Client: The target is UPF0225 protein SAMN02745181_3375, with this sequence: MEENEAPREEESQEENNQERVLRIRLRTECPCGSGKAYVDCCRDYHTGKRAPETAEQLMRSRYTAYFFRLADYLVGTQHPDTRPRGIREELEQTMPDMMWRSLKILSTSKGQKADNKGKVEFVATLHHEGKLLQHHEKSRFKKLKGKWKYLDAKG

The starting design is an 82-residue minibinder: NPRRRENSLIMYMQMNKLAELSEEEKREFVRRASRVKNPEVREFLRSVFKLSFREAVEAFKKLPEEDQEKVLDFIDEFLASR

Structure prediction before any mutation:
């Protein structure tokens, strides 16, 4: 059944306003704390339009994936050598109970575009079970077939 | 459904901001939510601070898409008005 169409000019103005409101909501600062809007920061990594070029970019995109509960992204960006069996189900069971609040990058070692390995040290804060907690990690990263992957917290 | 996925991302951001409200701001939120005419939207908004983060997100995802958008609009307007 074909939908009724109002005059294009009137309906187009209303639709443009709704799109602007939605874009404004998504233009808020990316949860990773880069200072960029989500749509200009981590969204292209999450949608697969672009791959992170540095270990830090990957780390920020993975933090934001925890924030948004994007389990598939987290599984796909973890190096197969360190990916536990059942990790998707574990993430889906545990992530909903955590509310990540902030991320601060403390240092990086290598992990630039031309490197094949890198480390990123960070502190993230989260609410869990009514308490504000800090998670401190030195993360290792390694390229696999030209793409950065998360290894582990043994940095 | 792309629209519902986008609504969920927005809700995660809004829940983070709602968690920062003072107790006075939460009381005002509930007072204003009680004036909402749509019963499913009203019930969700009035209960959001009584639910765990997981429970609130799950309840939001079960709302019809139109109601999701009304919830998001209410929260944006509240946050912008304080």
């Amino acid at each position: 059944m074909e939908e009724n169409e109002a005059p294009r000019e009137e309906e187009s103005q209303e639709e443009n306003n709704q799109e602007r409101v939605l874009r404004i909501r998504l233009r808020t600062e990316c949860p990773c704390g880069s200072g960029k809007a989500y749509v200009d920061c981590c969204r292209d990594y999450h949608t697969g339009k672009r791959a992170p070029e540095t270990a830090e970019q990957l780390m920020r995109s993975r933090y934001t994936a925890y924030f948004f509960r994007l389990a598939d992204y987290l599984v796909g960006t973890q190096h197969p050598d360190t990916r536990p069996r059942g990790i998707r189900e574990e993430l889906e069971q545990t992530m909903p109970d955590m509310m990540w609040r902030s991320l601060k990058i403390l240092s990086t070692s290598k992990g630039q575009k031309a490197d094949n390995k890198g480390k990123v040290e960070f502190v993230a804060t989260l609410h869990h079970e009514g308490k504000l907690l800090q998670h401190h990690e030195k993360s290792r990263f390694k390229k696999l077939k030209g793409k950065w992957k998360y290894l582990d917290a043994k940095g | 459904n792309p629209r519902r996925r986008e609504n969920s991302l927005i809700m995660y951001m809004q829940m983070n901001k709602l968690a920062e409200l003072s107790e006075e701001e939460k009381r005002e939120f509930v007072r204003r939510a009680s004036r909402v005419k749509n019963p499913e939207v009203r019930e969700f908004l009035r209960s959001v601070f009584k639910l765990s983060f997981r429970e609130a997100v799950e309840a939001f995802k079960k709302l019809p898409e139109e109601d999701q958008e009304k919830v998001l609009d209410f929260i944006d307007e509240f946050l912008a008005s304080r």

How does it sit?

Consultant: All structures and outcomes here are computed, and none has been checked by experiment. On binder helix 1, L9, Y12 and M13 gather around target F68, while A19 rests on target M99. Binder N16 hydrogen-bonds to target R101 and the backbone of target W100, and binder E20 forms a salt bridge with that same arginine.

On helix 4, F53 lies against target R69, M98 and M99. Its neighbor R54 hydrogen-bonds to the backbone of target Q93, leans on target P96 and pairs with target D97.

Client: The first round is P2E/E69R. What do those binder residues touch?

Consultant: Neither keeps a steady contact with the target. The modelled interface improves, and both edits carry forward. The new side chains have no lasting partners either, so contacts do not explain the gain.

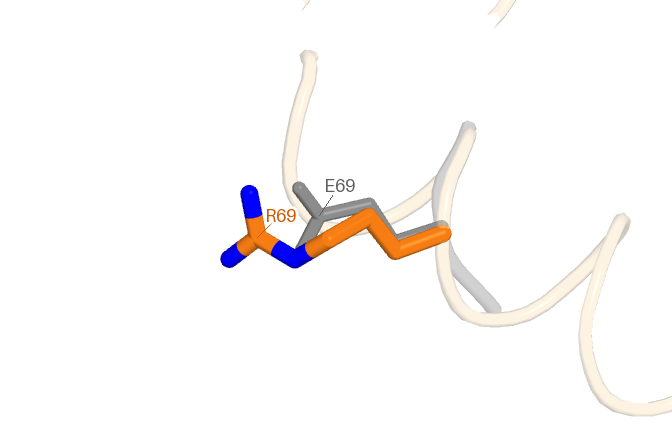
E69R is shown with the old side chain gray and the new one orange; target residues, blue in close-ups, are too distant to appear here. In every panel, a dashed line is a polar contact in that particular model; the discussion ignores those that don't recur across predictions.

Client: What about F53W/R54L on top of that?

Consultant: These replace the helix 4 pair that meets target M99, D97 and their neighbors. The calculation strongly disfavors the variant and cannot place it reliably. Leucine cannot make arginine's polar bonds and tryptophan may be too bulky, but either edit could be responsible.

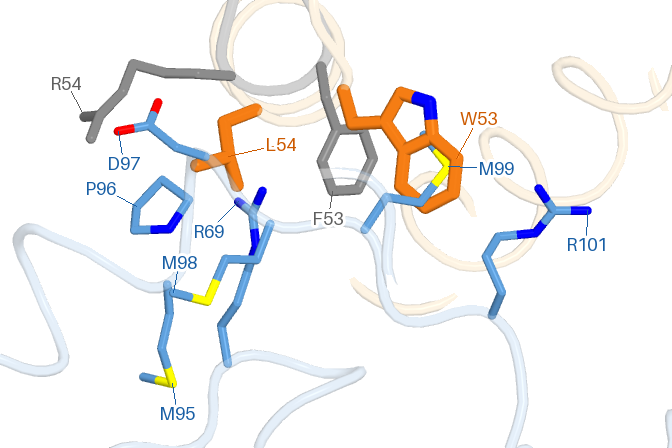
F53W/R54L is overlaid on the earlier pose, beside target R69, P96, D97 and M99.

Client: And E20W/F53Y?

Consultant: Binder E20 pairs with target R101, and F53 touches target R69, M98 and M99. This is expected to be a much weaker binder, with an uncertain position. Losing the salt bridge may matter, as may putting a hydroxyl beside the methionines.

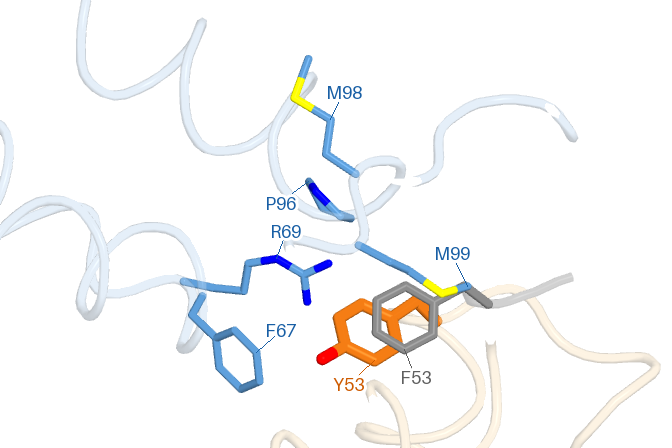
F53Y appears with target R69, M98 and M99.

Client: How does N16H/R54S fare?

Consultant: Both original residues hydrogen-bond to the target backbone, at W100 and Q93 respectively. The modelled interface deteriorates. H16 lies against target F67 and M99, S54 only grazes target P96, and binder L9 gains target Y38. The added packing probably cannot repay the lost polar bonds.

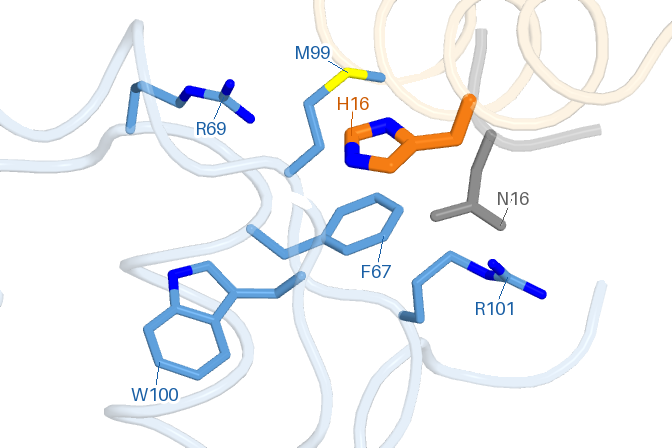
N16H is drawn near target F67, M99, W100 and R101.

Client: What happens with E6Q/M13L?

Consultant: In the best design so far, E6 touches target L26, and M13 touches target Y38 and F68. The pair is expected to hurt badly, and no dependable pose emerges. Branched leucine may fit those rings less well than flexible methionine, though the lost charge could also count.

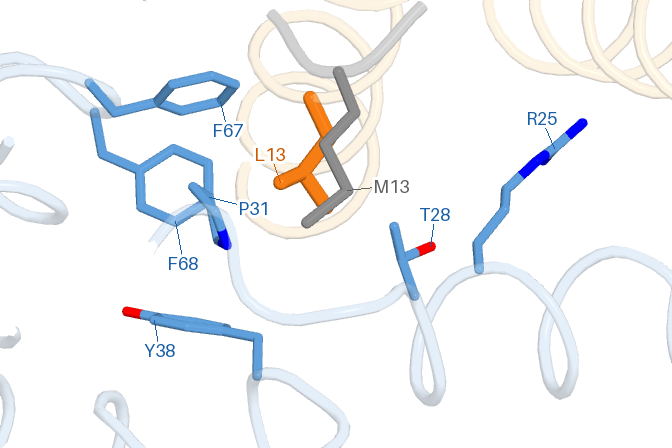
M13L is shown among target P31, Y38, F67 and F68.

Client: And L9M/D73A?

Consultant: Binder L9 rests on target F68, while D73, on helix 5, pairs with target R25. The calculation favors this, making it the best design so far. M9 reaches target Y38, F68 and L70, and A73 brushes target N17 and R20. Binder I10 gains target I24 and binder M13 gains target F67, although binder E66 nears the like-charged target E14. Methionine's reach may fill the hydrophobic patch better, and removing the aspartate may let the binder settle differently.

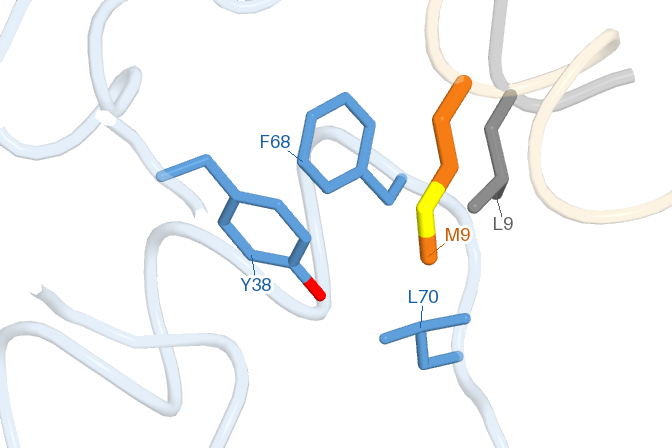
L9M appears beside target Y38, F68 and L70.

Client: With those kept, what does E6R/I10V do?

Consultant: Binder E6 now forms a salt bridge with target R25, and I10 lies against target I24 and R25. A far weaker binder is expected, and its placement is unresolved. Arginine plausibly repels target R25, while valine offers less surface for packing.

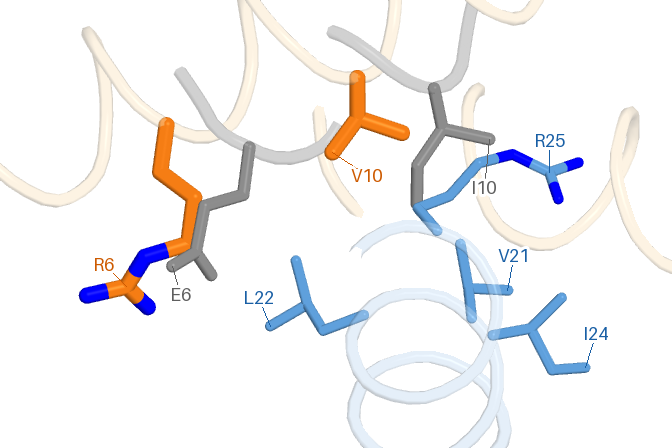
E6R/I10V is drawn with target V21, L22, I24 and R25.

Client: What about N16M/A73D?

Consultant: Binder N16 hydrogen-bonds to target R101, and A73 skims target N17 and R20. The modelled interface deteriorates sharply. M16 touches target F67 and R101 without that bond. The pose shifts: target R25 pairs with binder D73 and D76 instead of E6, and binder I10 leaves target I24. The restored aspartate may draw the binder into a poorer arrangement, on top of the missing hydrogen bond.

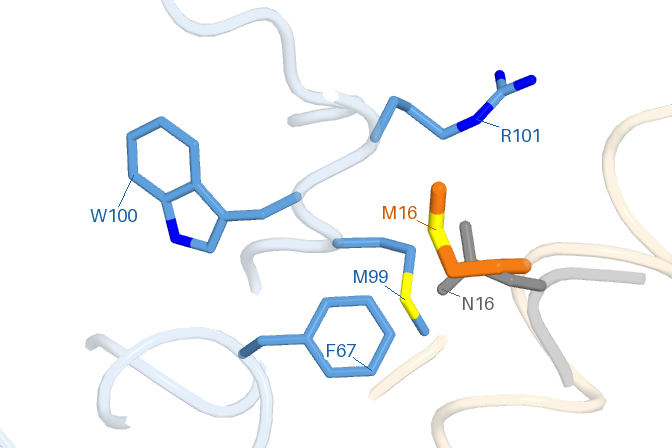
N16M is shown with target F67, M99, W100 and R101.

Client: How about E6K/K70R?

Consultant: Binder E6 pairs with target R25, whereas K70 hardly reaches target N17. This is heavily disfavored by the calculation, which settles on no clear pose. Reversing the charge beside an arginine is the likelier cause, though it is not tested alone.

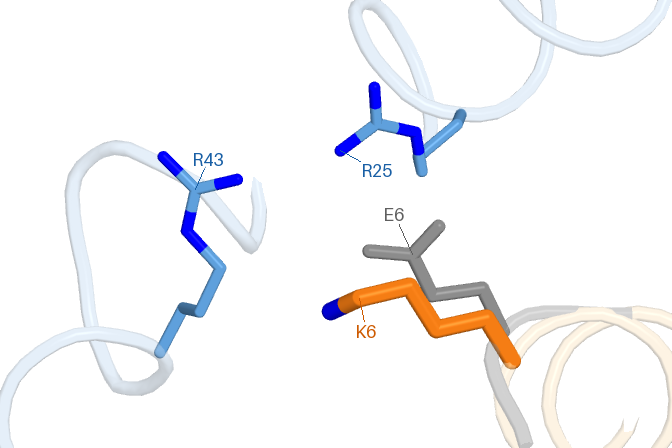
E6K is overlaid on the earlier pose, near target R25 and R43.

Client: And R54W/R69E?

Consultant: Binder R54 bonds to target Q93 and D97. Binder R69 by now pairs with target E14 and touches target Q18 and V21. Replacing both is expected to hurt greatly. W54 keeps only target P96 and E69 only target V21, while binder E6 and N16 lose some packing. The vanished salt bridges probably account for much of this.

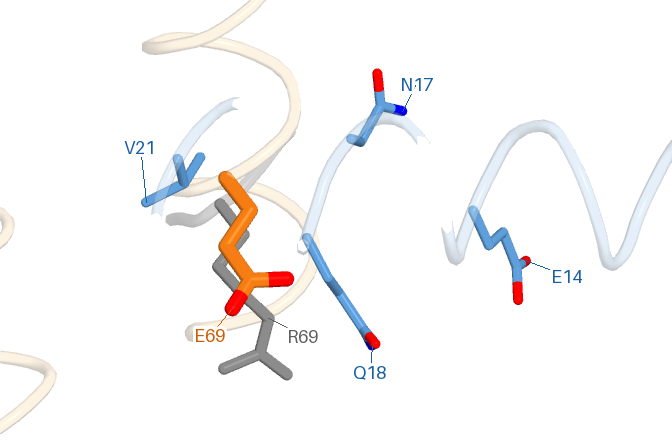
Binder R69E appears with target E14, N17, Q18 and V21.

Client: What comes of E20D/R35K?

Consultant: Binder E20 pairs with target R101, and R35, on helix 2, has no regular target partner. The edits are expected to help, and both are kept. D20 retains the salt bridge and K35 stays out of steady contact. A shorter acid might hold the arginine with less freedom to move, but the contacts show no clear reason.

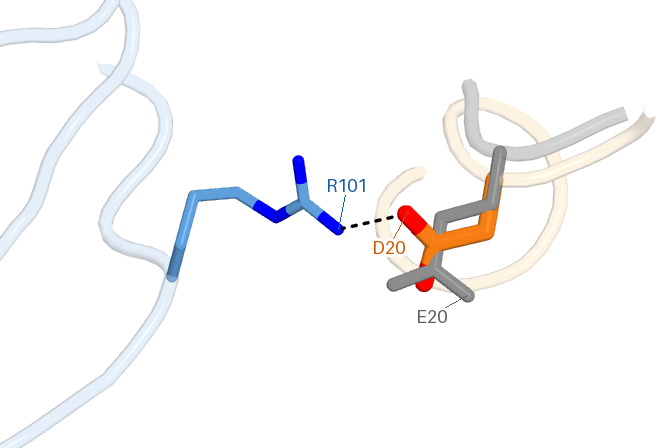
E20D is drawn beside target R101.

Client: From there, what about E6L/M9L?

Consultant: Binder E6 holds target R25, and M9 spans target Y38, F68 and L70. The modelled interface deteriorates greatly. In a shifted pose, L6 only grazes target E19, R23 and L26, and L9 keeps just target F68. Binder I10 moves from target I24 to L22, and binder D76 takes over target R25. Both lost charge and shorter reach may contribute.

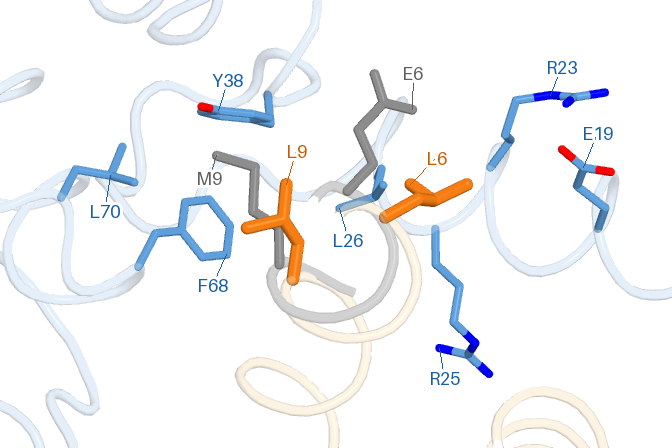
E6L/M9L is shown with target R25, L26, Y38, F68 and L70.

Client: And E6Y/M15W?

Consultant: Binder E6 has its salt bridge to target R25, and M15 lightly touches target M99. The calculation disfavors the pair by a wide margin. Y6 still lies against target R25, and W15 meets target M99, which binder A19 loses. Packing seems a poor substitute for the charge pair, and tryptophan may crowd out the alanine.

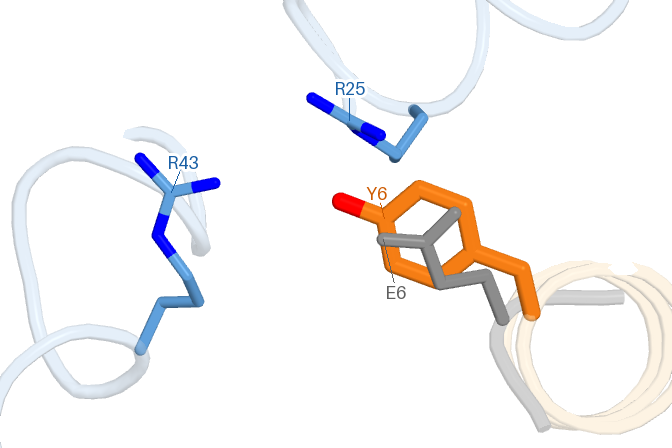
E6Y appears near target R25 and R43.

Client: What does R54L/D76Y do?

Consultant: Binder R54 engages target Q93, P96 and D97, while D76 bridges target R20 and R27 and touches target I24. The variant is expected to bind far more weakly, and it has no trustworthy pose. Each edit removes a charge that complements the target, so either could be costly.

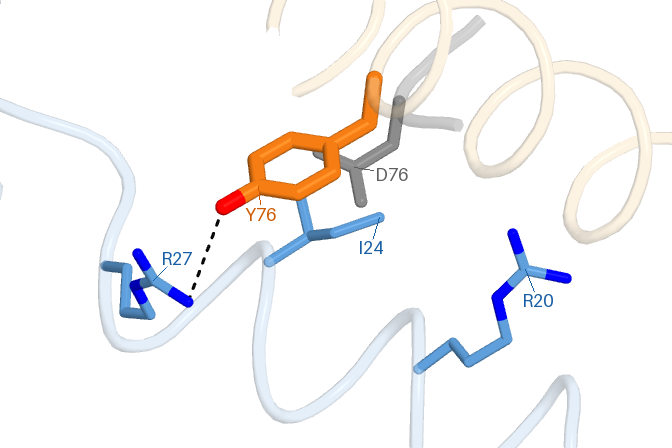
D76Y is drawn with target R20, I24 and R27.

Client: How does Y12W/N16I turn out?

Consultant: Binder Y12 lies along target F67, F68 and R69, and N16 hydrogen-bonds to target W100 and R101. These edits are expected to hurt severely, leaving the binder's position in doubt. Isoleucine's side chain cannot form those bonds, and the larger ring may not fit.

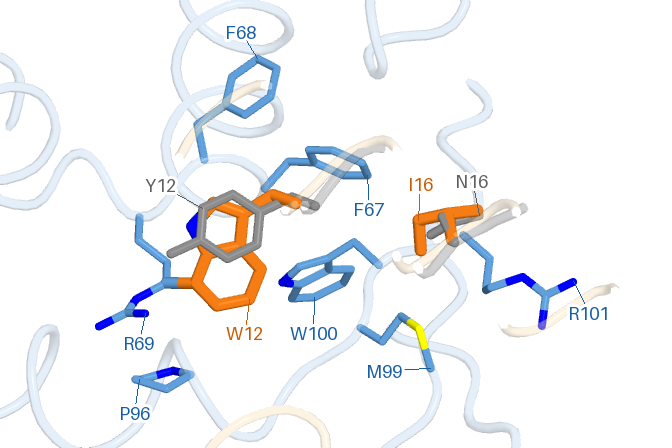
Y12W/N16I is shown among target F67, F68, R69, W100 and R101.

Client: And E6Q/F53M?

Consultant: Binder E6 pairs with target R25, and F53 covers target R69, M98 and M99. The modelled interface deteriorates markedly. The binder shifts, with Q6 on target L26 and M53 on target M99 alone. Binder D76 pairs with target R25, but the like-charged binder K17 also comes close to it. A neutral amide probably holds that arginine poorly, and methionine lacks the ring's broad face.

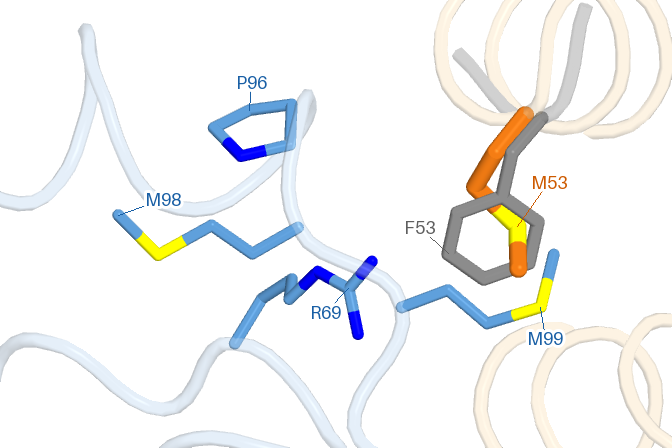
F53M appears beside target R69, P96, M98 and M99.

Client: What about M9L/D20E, which restores two starting residues?

Consultant: Binder M9 touches target Y38, F68 and L70, and D20 pairs with target R101. A weaker binder is expected. L9 loses target L70, E20 keeps the salt bridge, and binder A19 loses target M99. This fits a benefit from methionine's reach, without separating the two edits.

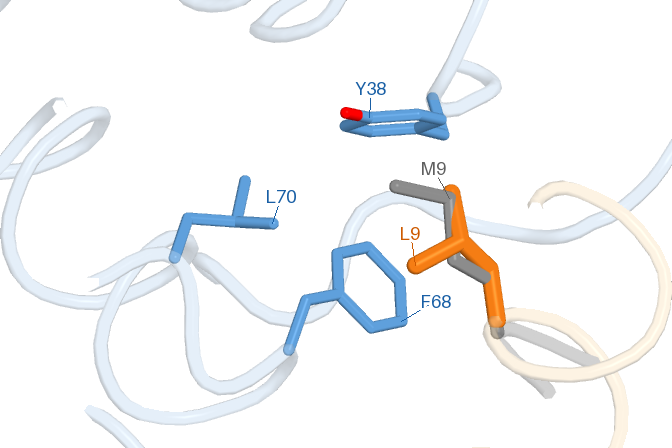
M9L is drawn with target Y38, F68 and L70.

Client: And N16G/F53V?

Consultant: Binder N16 bonds to target W100 and R101, and F53 sits against target R69, M98 and M99. The result is strongly disfavored by the calculation. G16 scarcely meets target M99 and R101, and V53 keeps only target M99. Farther off, binder R69 loses target V21 and binder D76 loses its bridge to target R27. The smaller residues likely leave gaps that loosen the whole fit.

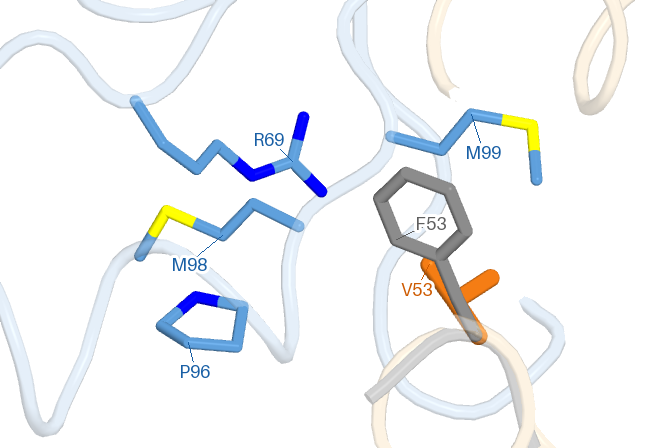
F53V is shown near target R69, P96, M98 and M99.

Client: What happens with E6D/A73D?

Consultant: Binder E6 pairs with target R25, and A73 just reaches target N17 and R20. The modelled interface deteriorates. The pose shifts, binder D6 and I10 meet target L26, and target R25 goes to binder D73 and D76. The shorter acid at position 6 may fall short of the arginine while the new one competes for it.

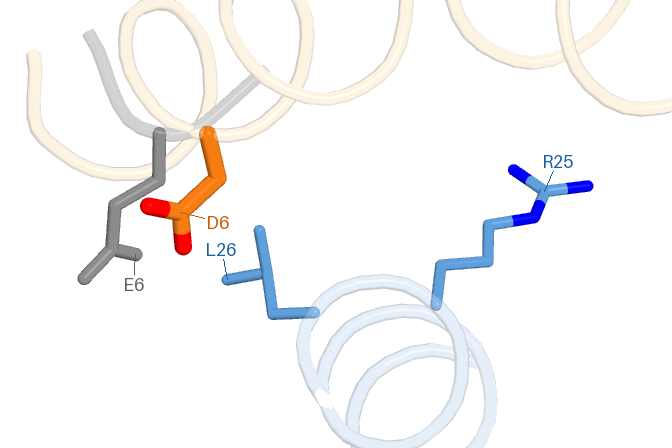
E6D appears with target R25 and L26.

Client: Which design comes out best overall?

Consultant: The one carrying P2E/L9M/E20D/R35K/E69R/D73A. The calculation favors it far above the start, and its interface is confidently predicted. Its sequence is: NERRRENSMIMYMQMNKLADLSEEEKREFVRRASKVKNPEVREFLRSVFKLSFREAVEAFKKLPEEDQRKVLAFIDEFLASR

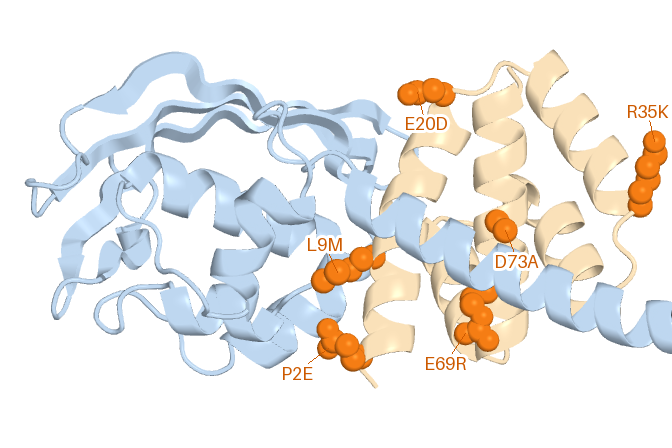
The final complex is shown with the target pale blue, the binder pale orange and the side chains that differ from the start as orange spheres.

Client: So what does this target want from a binder?

Consultant: The predictions favor a hydrophobic center ringed by matched charges, though paired edits make each position's share an inference. On helix 1, they favor flexible M9 and M13 with aromatic Y12 around target F68, I10 against target I24, and a hydrogen-bonding asparagine at 16. Acids flank these: glutamate at 6 for target R25 and aspartate at 20 for target R101.

On helix 4, they favor phenylalanine at 53 against the target's methionines and arginine at 54 for target Q93 and D97. On helix 5, they favor arginine at 69 for target E14, aspartate at 76 for target R20 and R27, and a small neutral residue at 73.

They disfavor designs that remove or reverse those charges, put a competing acid at binder position 73, replace N16, or swap the central side chains for bulkier or shorter ones.